Engineer: The target is a DUF192 domain-containing protein from Pseudomonadota: MYRVDAEVAETSGRRAQGLMGRERLLPHEGMVFVFPEQRAHCMWMRNTPLPLSVAFIDEAGRIINIEQMQPHTEDNHCAARPARYALEMNLGWFAQKGLGPGATVRGLKALPPPQ

The starting nanobody, numbered sequentially along its chain, is: QVQLQESGGGLVQAGGSLRLSCAASGRTFSLLAVGWFRKAPGKEREFVAAIVLSDDTTYYADSVKGRFAFSRDNAKNTVYLQMNSLKPEDTAVYYCVAKGPTHYYDPYGDDYDYWGQGTQVTVSS

Structure prediction before any mutation:
């Protein structure tokens, strides 16, 4: 069980902003996205100087897939199946913790509902 | 900061074709995506198609897949929607839409930053 200190992106504006312009995250810090629709959501790293990993997460809180995202790139990084949430951490965080598809993320139901 | 101008709508027989144009002006260098929504009388606006400008990834509503296709003229900041095999159900006002800089974007949702005024497409049976 690993704890994260995540900012919550539950509104359209917060999801669109994401971590753009952010130059630093502490090792346990991240951002959790709460989506209003279950879809194969995609992320872009335009204007994003931090190297990030994203875990796409289903409604049950299970990790679907993890993508490695390089700074300032415009490659699509998408969920392999419909996702309710995404969790972004520093690049490599999930691999270092031995976390992959099927791992459970707890606490998601307590997050603010998406807007 | 971005203005969208649609053109190419009109009246066409079922089975026919039209090509819609969407010309963007203003701060267009920052756009992530351009797309189309449509509104028929008595219905909610619905997603039709979108293209991501950086890599030409396209998204289509199931109802138009295989019949509608994007092309672009980057020199004119214009995208085109070729609409083939038109059906009466395609009758609607078509709105060009565009998305500005973003970390996350749902092509199928209606959270687009810029909307055009619309162009009427009418498909007669």

All structures and binding changes here are computed, and none has been checked by measurement.

Can I order L31E with Y104F without worrying about losing binding? The binder's Leu31 has no consistent contact, while its Tyr104 in CDR3 lies against the target's Arg15, Phe35, His41 and Met43 and hydrogen-bonds to His41.

Analyst: No, predicted binding drops, and the mutant can't be placed reliably on the target. Phenylalanine lacks the hydroxyl that probably bonds to His41, but the new charge in CDR1 could also matter. The starting design remains the reference.

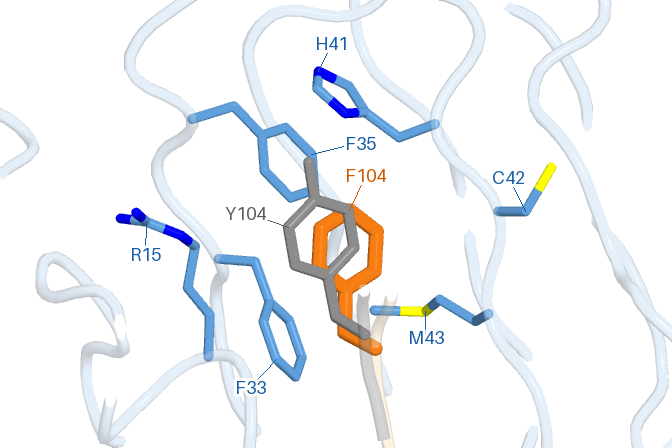
Y104F near the target's Arg15, Phe35, His41 and Met43, with the old side chain gray, the new one orange and target residues blue. These views use one predicted model apiece and draw its polar contacts as dashes; the text goes by what most predictions agree on, which may be fewer bonds.

Engineer: Do S30N, H103S and Y105F together cost us anything? The binder's Ser30 makes a backbone hydrogen bond to the target's Arg46, and Tyr105 grazes Cys42. Its His103 sits among the target's Gly18, Met20 and Phe33, hydrogen-bonding to Glu88 and the backbones of Ala16 and Trp44.

Analyst: Yes, binding is predicted to weaken, with no dependable arrangement for the complex. Serine seems too short to fill the histidine's site, though the three mutations can't be judged separately.

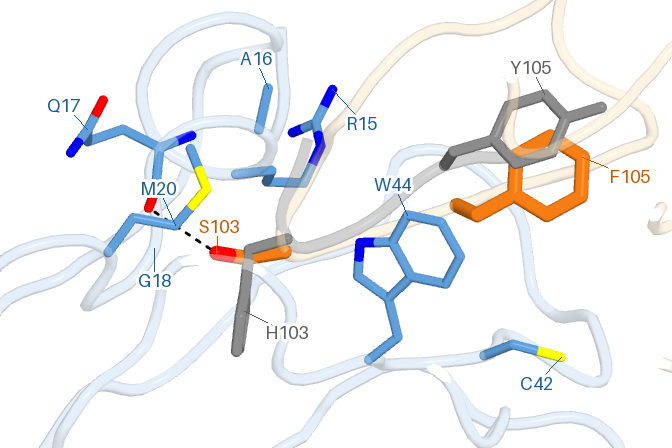
H103S and Y105F with the target's Ala16, Gly18, Met20, Cys42 and Trp44.

Engineer: Does Y59G with Y105K help or hurt? Both tyrosines brush the target's Cys42, and Tyr59, in CDR2, also brushes its Asn76.

Analyst: It hurts predicted binding, and the docking becomes uncertain. Such light contacts don't explain that. Removing both rings may undermine the binder's own loops.

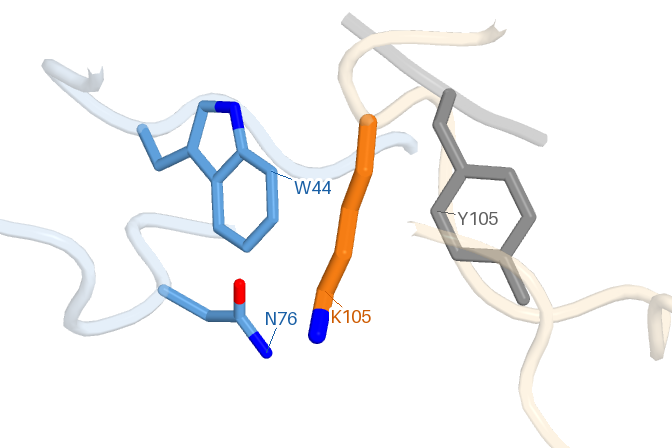
Y105K beside the target's Trp44 and Asn76.

Engineer: Would you expect T57S to destabilise the complex? Thr57 in CDR2 makes no lasting contact with the target.

Analyst: No, stability likely stays about the same. Ser57 just reaches the target's Asn76, and the missing methyl seems unimportant at this edge. We keep the reference.

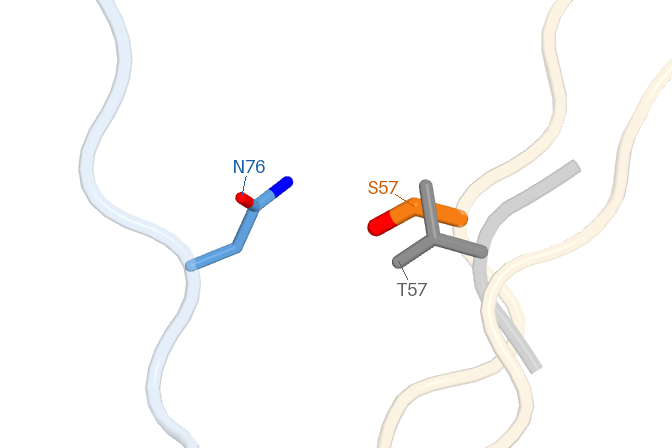
T57S near the target's Asn76.

Engineer: How's binding affected by V52E, Y59F and Y104E? The binder's Val52 rests on the target's Trp44, Tyr59 skims Cys42 and Asn76, and Tyr104 occupies the site around Phe35 and His41.

Analyst: Negatively, in the prediction, and no convincing complex emerges. Two glutamates would face largely nonpolar surfaces, where shedding water is costly. That is plausible, but no single mutation is isolated.

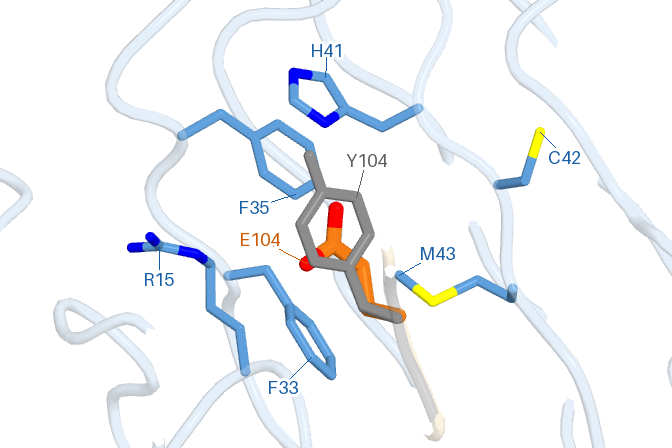
Y104E among the target's Arg15, Phe35, His41 and Met43.

Engineer: Can I order F29G with V52I without losing binding? Phe29 in CDR1 has no regular partner, and Val52 meets the target's Trp44.

Analyst: Yes, binding should hold roughly steady. Gly29 stays clear of the target, and Ile52 keeps the contact with Trp44, presumably because it is also branched and nonpolar. Neither is carried forward.

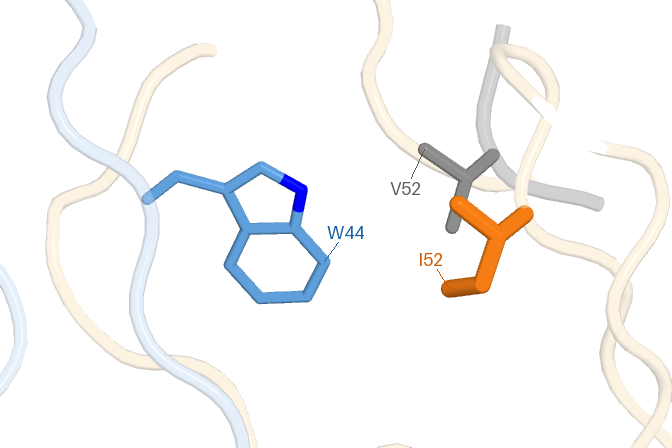
V52I next to the target's Trp44.

Engineer: Does Y105N alone cost us anything? Tyr105 only grazes the target's Cys42.

Analyst: Yes, predicted binding falls, and the binder's placement is unclear. The contact alone doesn't account for it. Nonpolar bulk here may support CDR3 in a way a small polar amide can't.

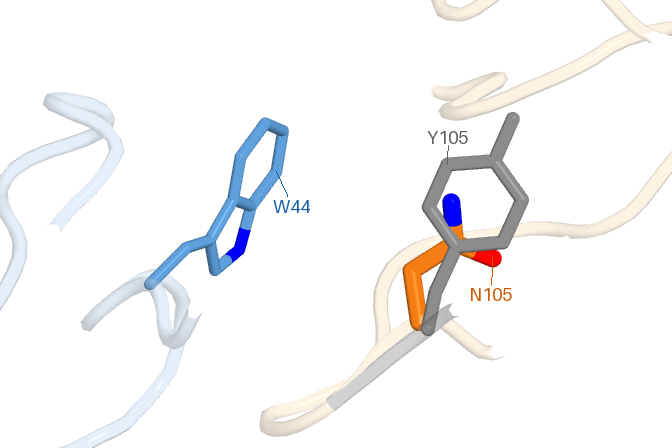
Y105N near the target's Trp44.

Engineer: Does T102A help or hurt? Thr102 in CDR3 lies against the target's Ala16 and hydrogen-bonds to its backbone.

Analyst: It helps predicted binding greatly and becomes the reference. Ala102 keeps the packing with Ala16 but gives up the hydrogen bond. Elsewhere, the binder's Asp55 gains a hydrogen bond to the target's Asn76, while its Asp106 stops packing against Arg39. A smaller side chain may let the loop settle better against the helix holding Ala16, outweighing the lost bond.

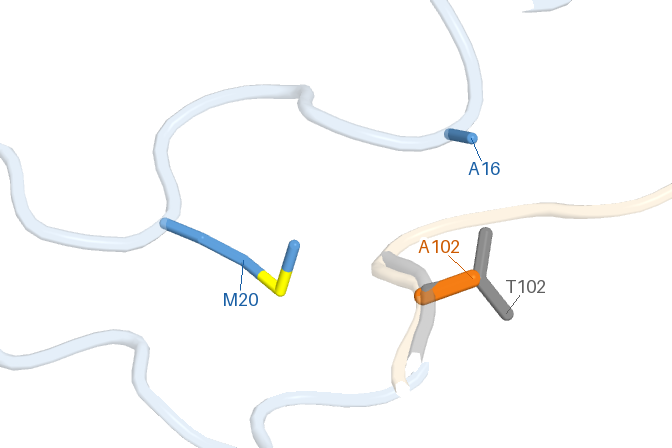
T102A with the target's Ala16 and Met20.

Engineer: Would you expect A102N, H103N and D111S to destabilise the complex? The binder's Ala102 meets the target's Ala16, His103 bonds to Ala16, Trp44 and Glu88, and Asp111 now only skims Ser12.

Analyst: Yes, the complex is likely much less stable, and its geometry is unresolved. Asparagine may crowd position 102, and at 103 it offers hydrogen bonds without a ring to fill the site. Their separate effects are unknown.

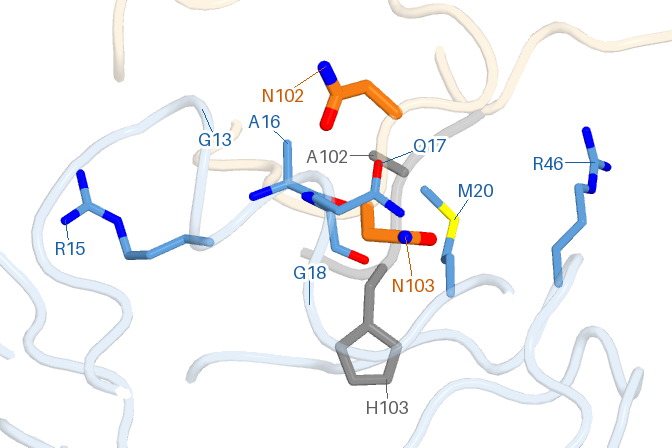
H103N and A102N laid onto the earlier design's pose, near the target's Ala16, Gly18 and Met20.

Engineer: How's binding affected by S54Y? Ser54 in CDR2 lightly touches the target's Trp44 and Glu74.

Analyst: It isn't, really, by the prediction. Tyr54 leans on the target's Glu74 and Asp75, but the binder's Asp55 loses its bond to Asn76. Gain and loss may cancel, and the reference keeps serine.

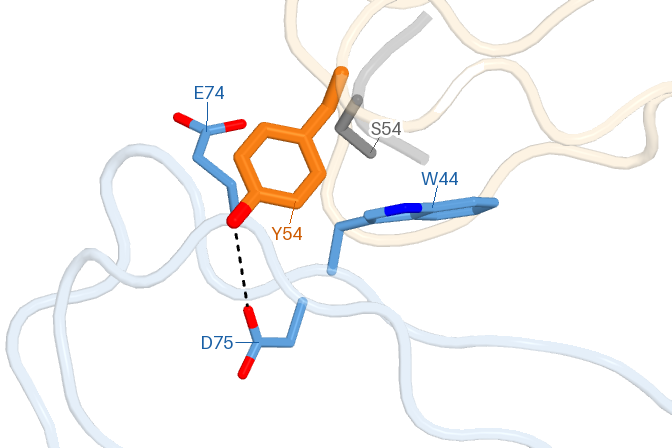
S54Y with the target's Trp44, Glu74 and Asp75.

Engineer: Can I safely order L31M, S54R and A102F together? The binder's Leu31 brushes the target's Arg46, Ser54 brushes Trp44 and Glu74, and Ala102 sits against Ala16.

Analyst: No, binding likely drops sharply, with no trustworthy docking. Arginine might seem suited to the acidic loop nearby, but phenylalanine could be too large beside Ala16. Any of the three may contribute.

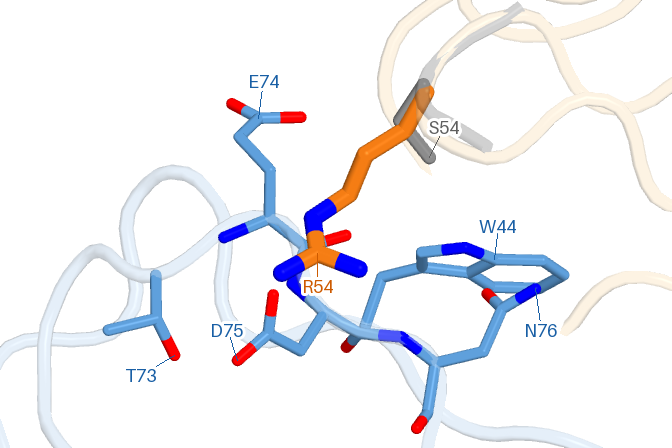
S54R laid onto the earlier design's pose, near the target's Trp44, Glu74 and Asp75.

Engineer: Does Y104L cost us binding? Tyr104 contacts the target's Arg15, Phe35 and Met43 and hydrogen-bonds to His41.

Analyst: Yes, the predicted loss is large, and the complex is poorly defined. This single mutation suggests that being hydrophobic isn't enough. The site seems to need tyrosine's flat ring, its hydroxyl, or both.

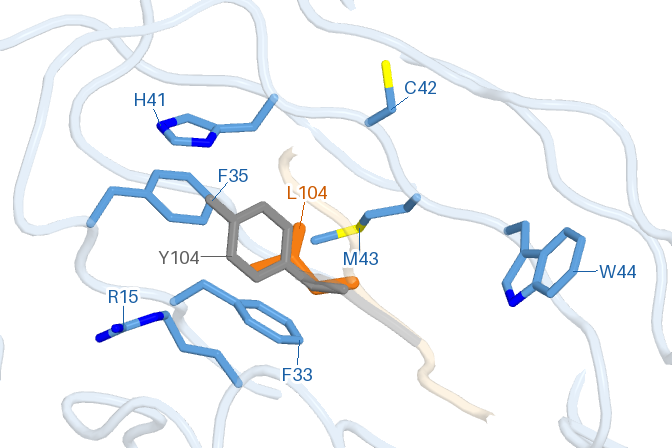
Y104L among the target's Arg15, Phe35, His41 and Met43.

Engineer: Do A33G, T57S and A102T help or hurt? The binder's Ala33 has no consistent contact, Thr57 now grazes the target's Asn76, and Ala102 meets Ala16.

Analyst: They hurt predicted binding badly. Gly33 and Ser57 make no lasting contact, Thr102 regains its bond to the target's Ala16 backbone, and the binder's Ser54 gains one to Asn76. Extra hydrogen bonds don't guarantee improvement. Restoring threonine probably undoes the earlier gain, although Gly33 could also loosen CDR1.

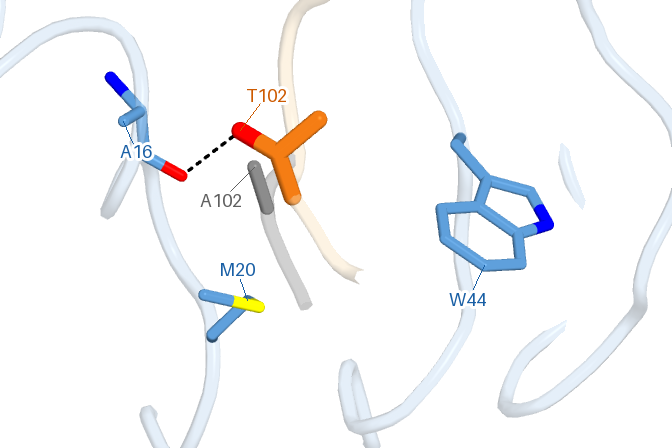
A102T with the target's Ala16, Met20 and Trp44.

Engineer: Would you expect Y105N with D111P to destabilise the complex? In this reference, Tyr105 rests on the target's Trp44 and Asp111 skims its Ser12.

Analyst: Yes, severe destabilisation is predicted, with no settled placement. Y105N was already unfavorable alone, and here it would remove a ring from beside Trp44. Proline may also distort CDR3.

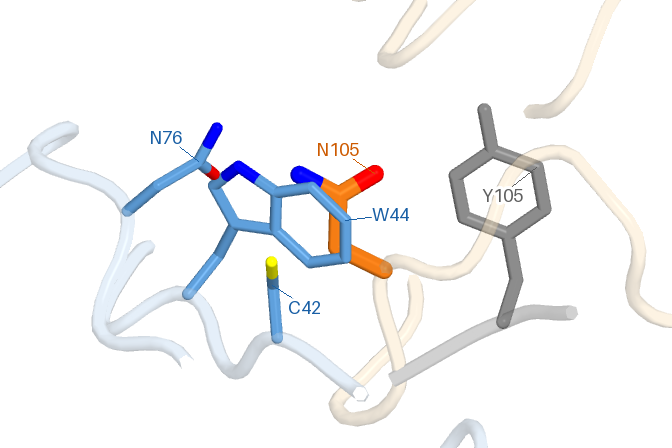
Y105N laid onto the earlier design's pose, near the target's Cys42, Trp44 and Asn76.

Engineer: How's binding affected by L32S with D111Y? Leu32 in CDR1 lies against the target's Trp44, and Asp111 is just within reach of its Ser12.

Analyst: Very negatively, in the prediction, and the binder's position is uncertain. Serine would strip nonpolar cover from Trp44, while tyrosine may be too bulky near Ser12. The pair doesn't show which matters more.

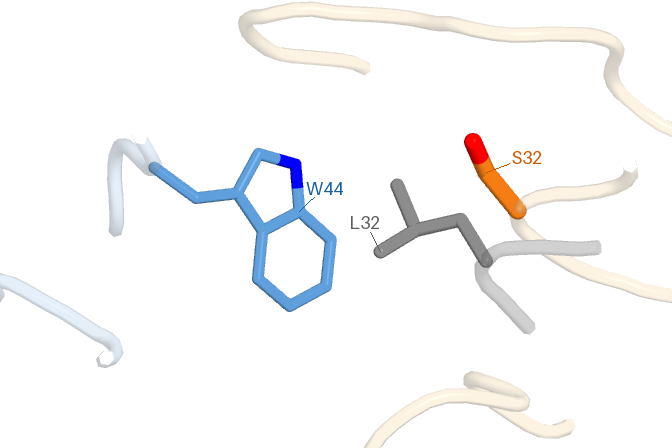
L32S beside the target's Trp44.

Engineer: Can I order V52I with Y105I without worrying about binding? Val52 and Tyr105 both contact the target's Trp44.

Analyst: Yes, binding should improve, and this becomes the reference, with Ala102 retained. Both isoleucines meet Trp44. The binder's His103 adds contact with the target's Met43, and its Asp106 again lies against Arg39. Position 105 evidently needn't be aromatic, and branched nonpolar side chains may fit better around the tryptophan. Neither mutation was tried alone, so they share the credit.

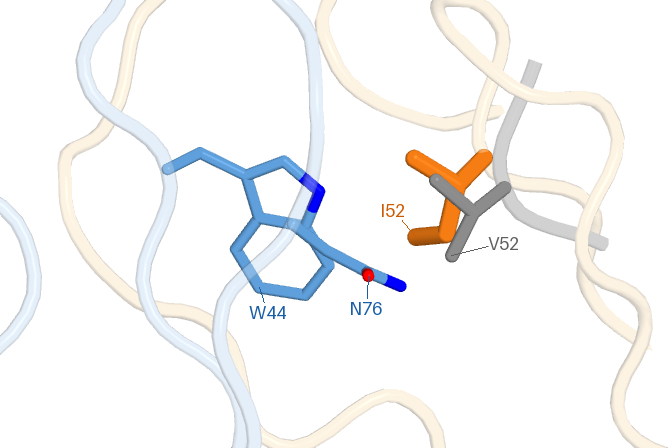
V52I with the target's Trp44 and Asn76.

Engineer: Does S30G with Y108P cost us anything? Ser30 bonds through its backbone to the target's Arg46, and Tyr108 in CDR3 lies along its Arg39.

Analyst: Yes, a great deal of predicted binding, and no reliable complex forms. Glycine could in principle keep a backbone bond, whereas proline removes the ring beside Arg39 and constrains the loop. That makes Y108P the likelier cause, though it isn't isolated.

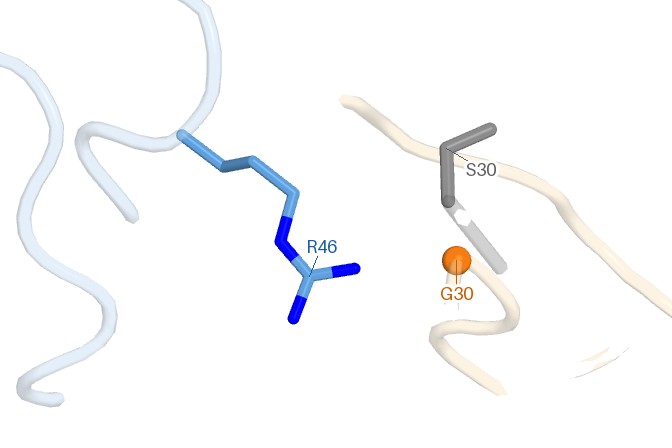
S30G near the target's Arg46.

Engineer: Does F29S help or hurt? Phe29 now brushes the target's Arg46.

Analyst: Neither, as predicted. Ser29 touches Arg46 just as lightly, so the ring seems to add little to the interface. The reference is unchanged.

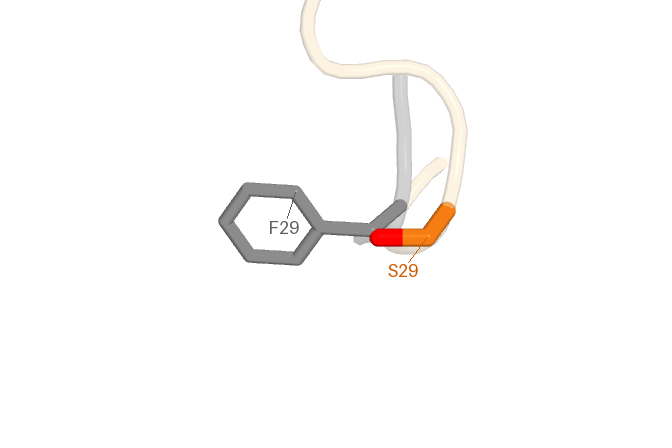
F29S, with no target residue close enough to be drawn.

Engineer: Would you expect F29S, S54Y and T57S together to destabilise the complex? Phe29 grazes the target's Arg46 and Thr57 its Asn76. Ser54 now sits against the target's Glu74 and hydrogen-bonds to its backbone.

Analyst: No, the complex is likely much more stable, and this becomes the reference. Tyr54 spans the target's Trp44, Arg46 and Glu74, while Ser29 loses contact and Ser57 still grazes Asn76. The binder's Asp55 gains a hydrogen bond to Trp44 and its His103 gains contact with Met20, although Ser30 loses its bond to Arg46 and Ile105 leaves Trp44.

Each mutation was roughly neutral alone, though S54Y and T57S were tried on earlier references. The combination or the changed background may let the tyrosine sit differently, so none gets sole credit.

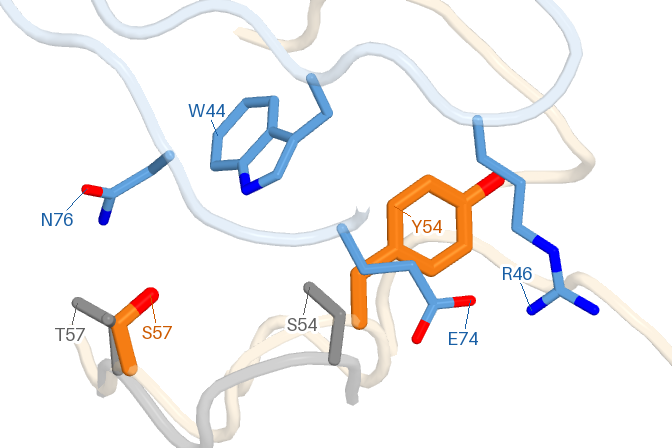
S54Y and T57S with the target's Trp44, Arg46, Glu74 and Asn76.

Engineer: Which design comes out best overall?

Analyst: That mutant, carrying F29S, V52I, S54Y, T57S, T102A and Y105I. It is predicted to bind far better than the start, with a confidently modelled interface.

Its sequence is: QVQLQESGGGLVQAGGSLRLSCAASGRTSSLLAVGWFRKAPGKEREFVAAIILYDDSTYYADSVKGRFAFSRDNAKNTVYLQMNSLKPEDTAVYYCVAKGPAHYIDPYGDDYDYWGQGTQVTVSS

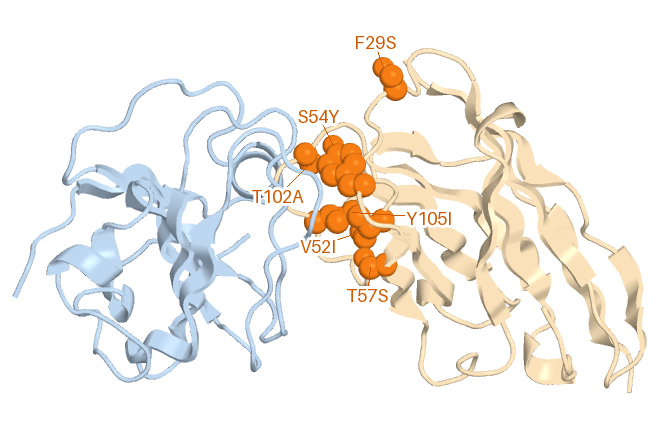
The whole final complex, with the target pale blue, the binder pale orange and the side chains that differ from the start as orange spheres.

Engineer: What does this target want from a binder?

Analyst: The predictions favor a CDR3 anchored by His103 and Tyr104. The histidine fits among the target's Gly18, Met20, Phe33 and Met43 while bonding to Ala16, Trp44 and Glu88. The tyrosine fills the neighboring site around Phe35 and bonds to His41. Every mutant replacing either fared worse, though only Y104L was tried alone. Just before them, small Ala102 suits the target's Ala16.

Around the target's Trp44, they favor the binder's nonpolar Leu32 and Ile52, with Tyr54 reaching across to Arg46 and Glu74 and Asp55 bonding to Trp44 and Asn76. The target's Arg39 is met by the binder's Asp106, through a salt bridge, and by the ring of Tyr108. Binder positions 29 and 57 tolerate serine, and 105 appears to prefer hydrophobic bulk even though its contacts vary.

They argue against leucine at 104 and asparagine at 105. Less certainly, since these mutations came in groups, avoid bulk at 102, polar or charged replacements at 32 and 52, and prolines at 108 and 111.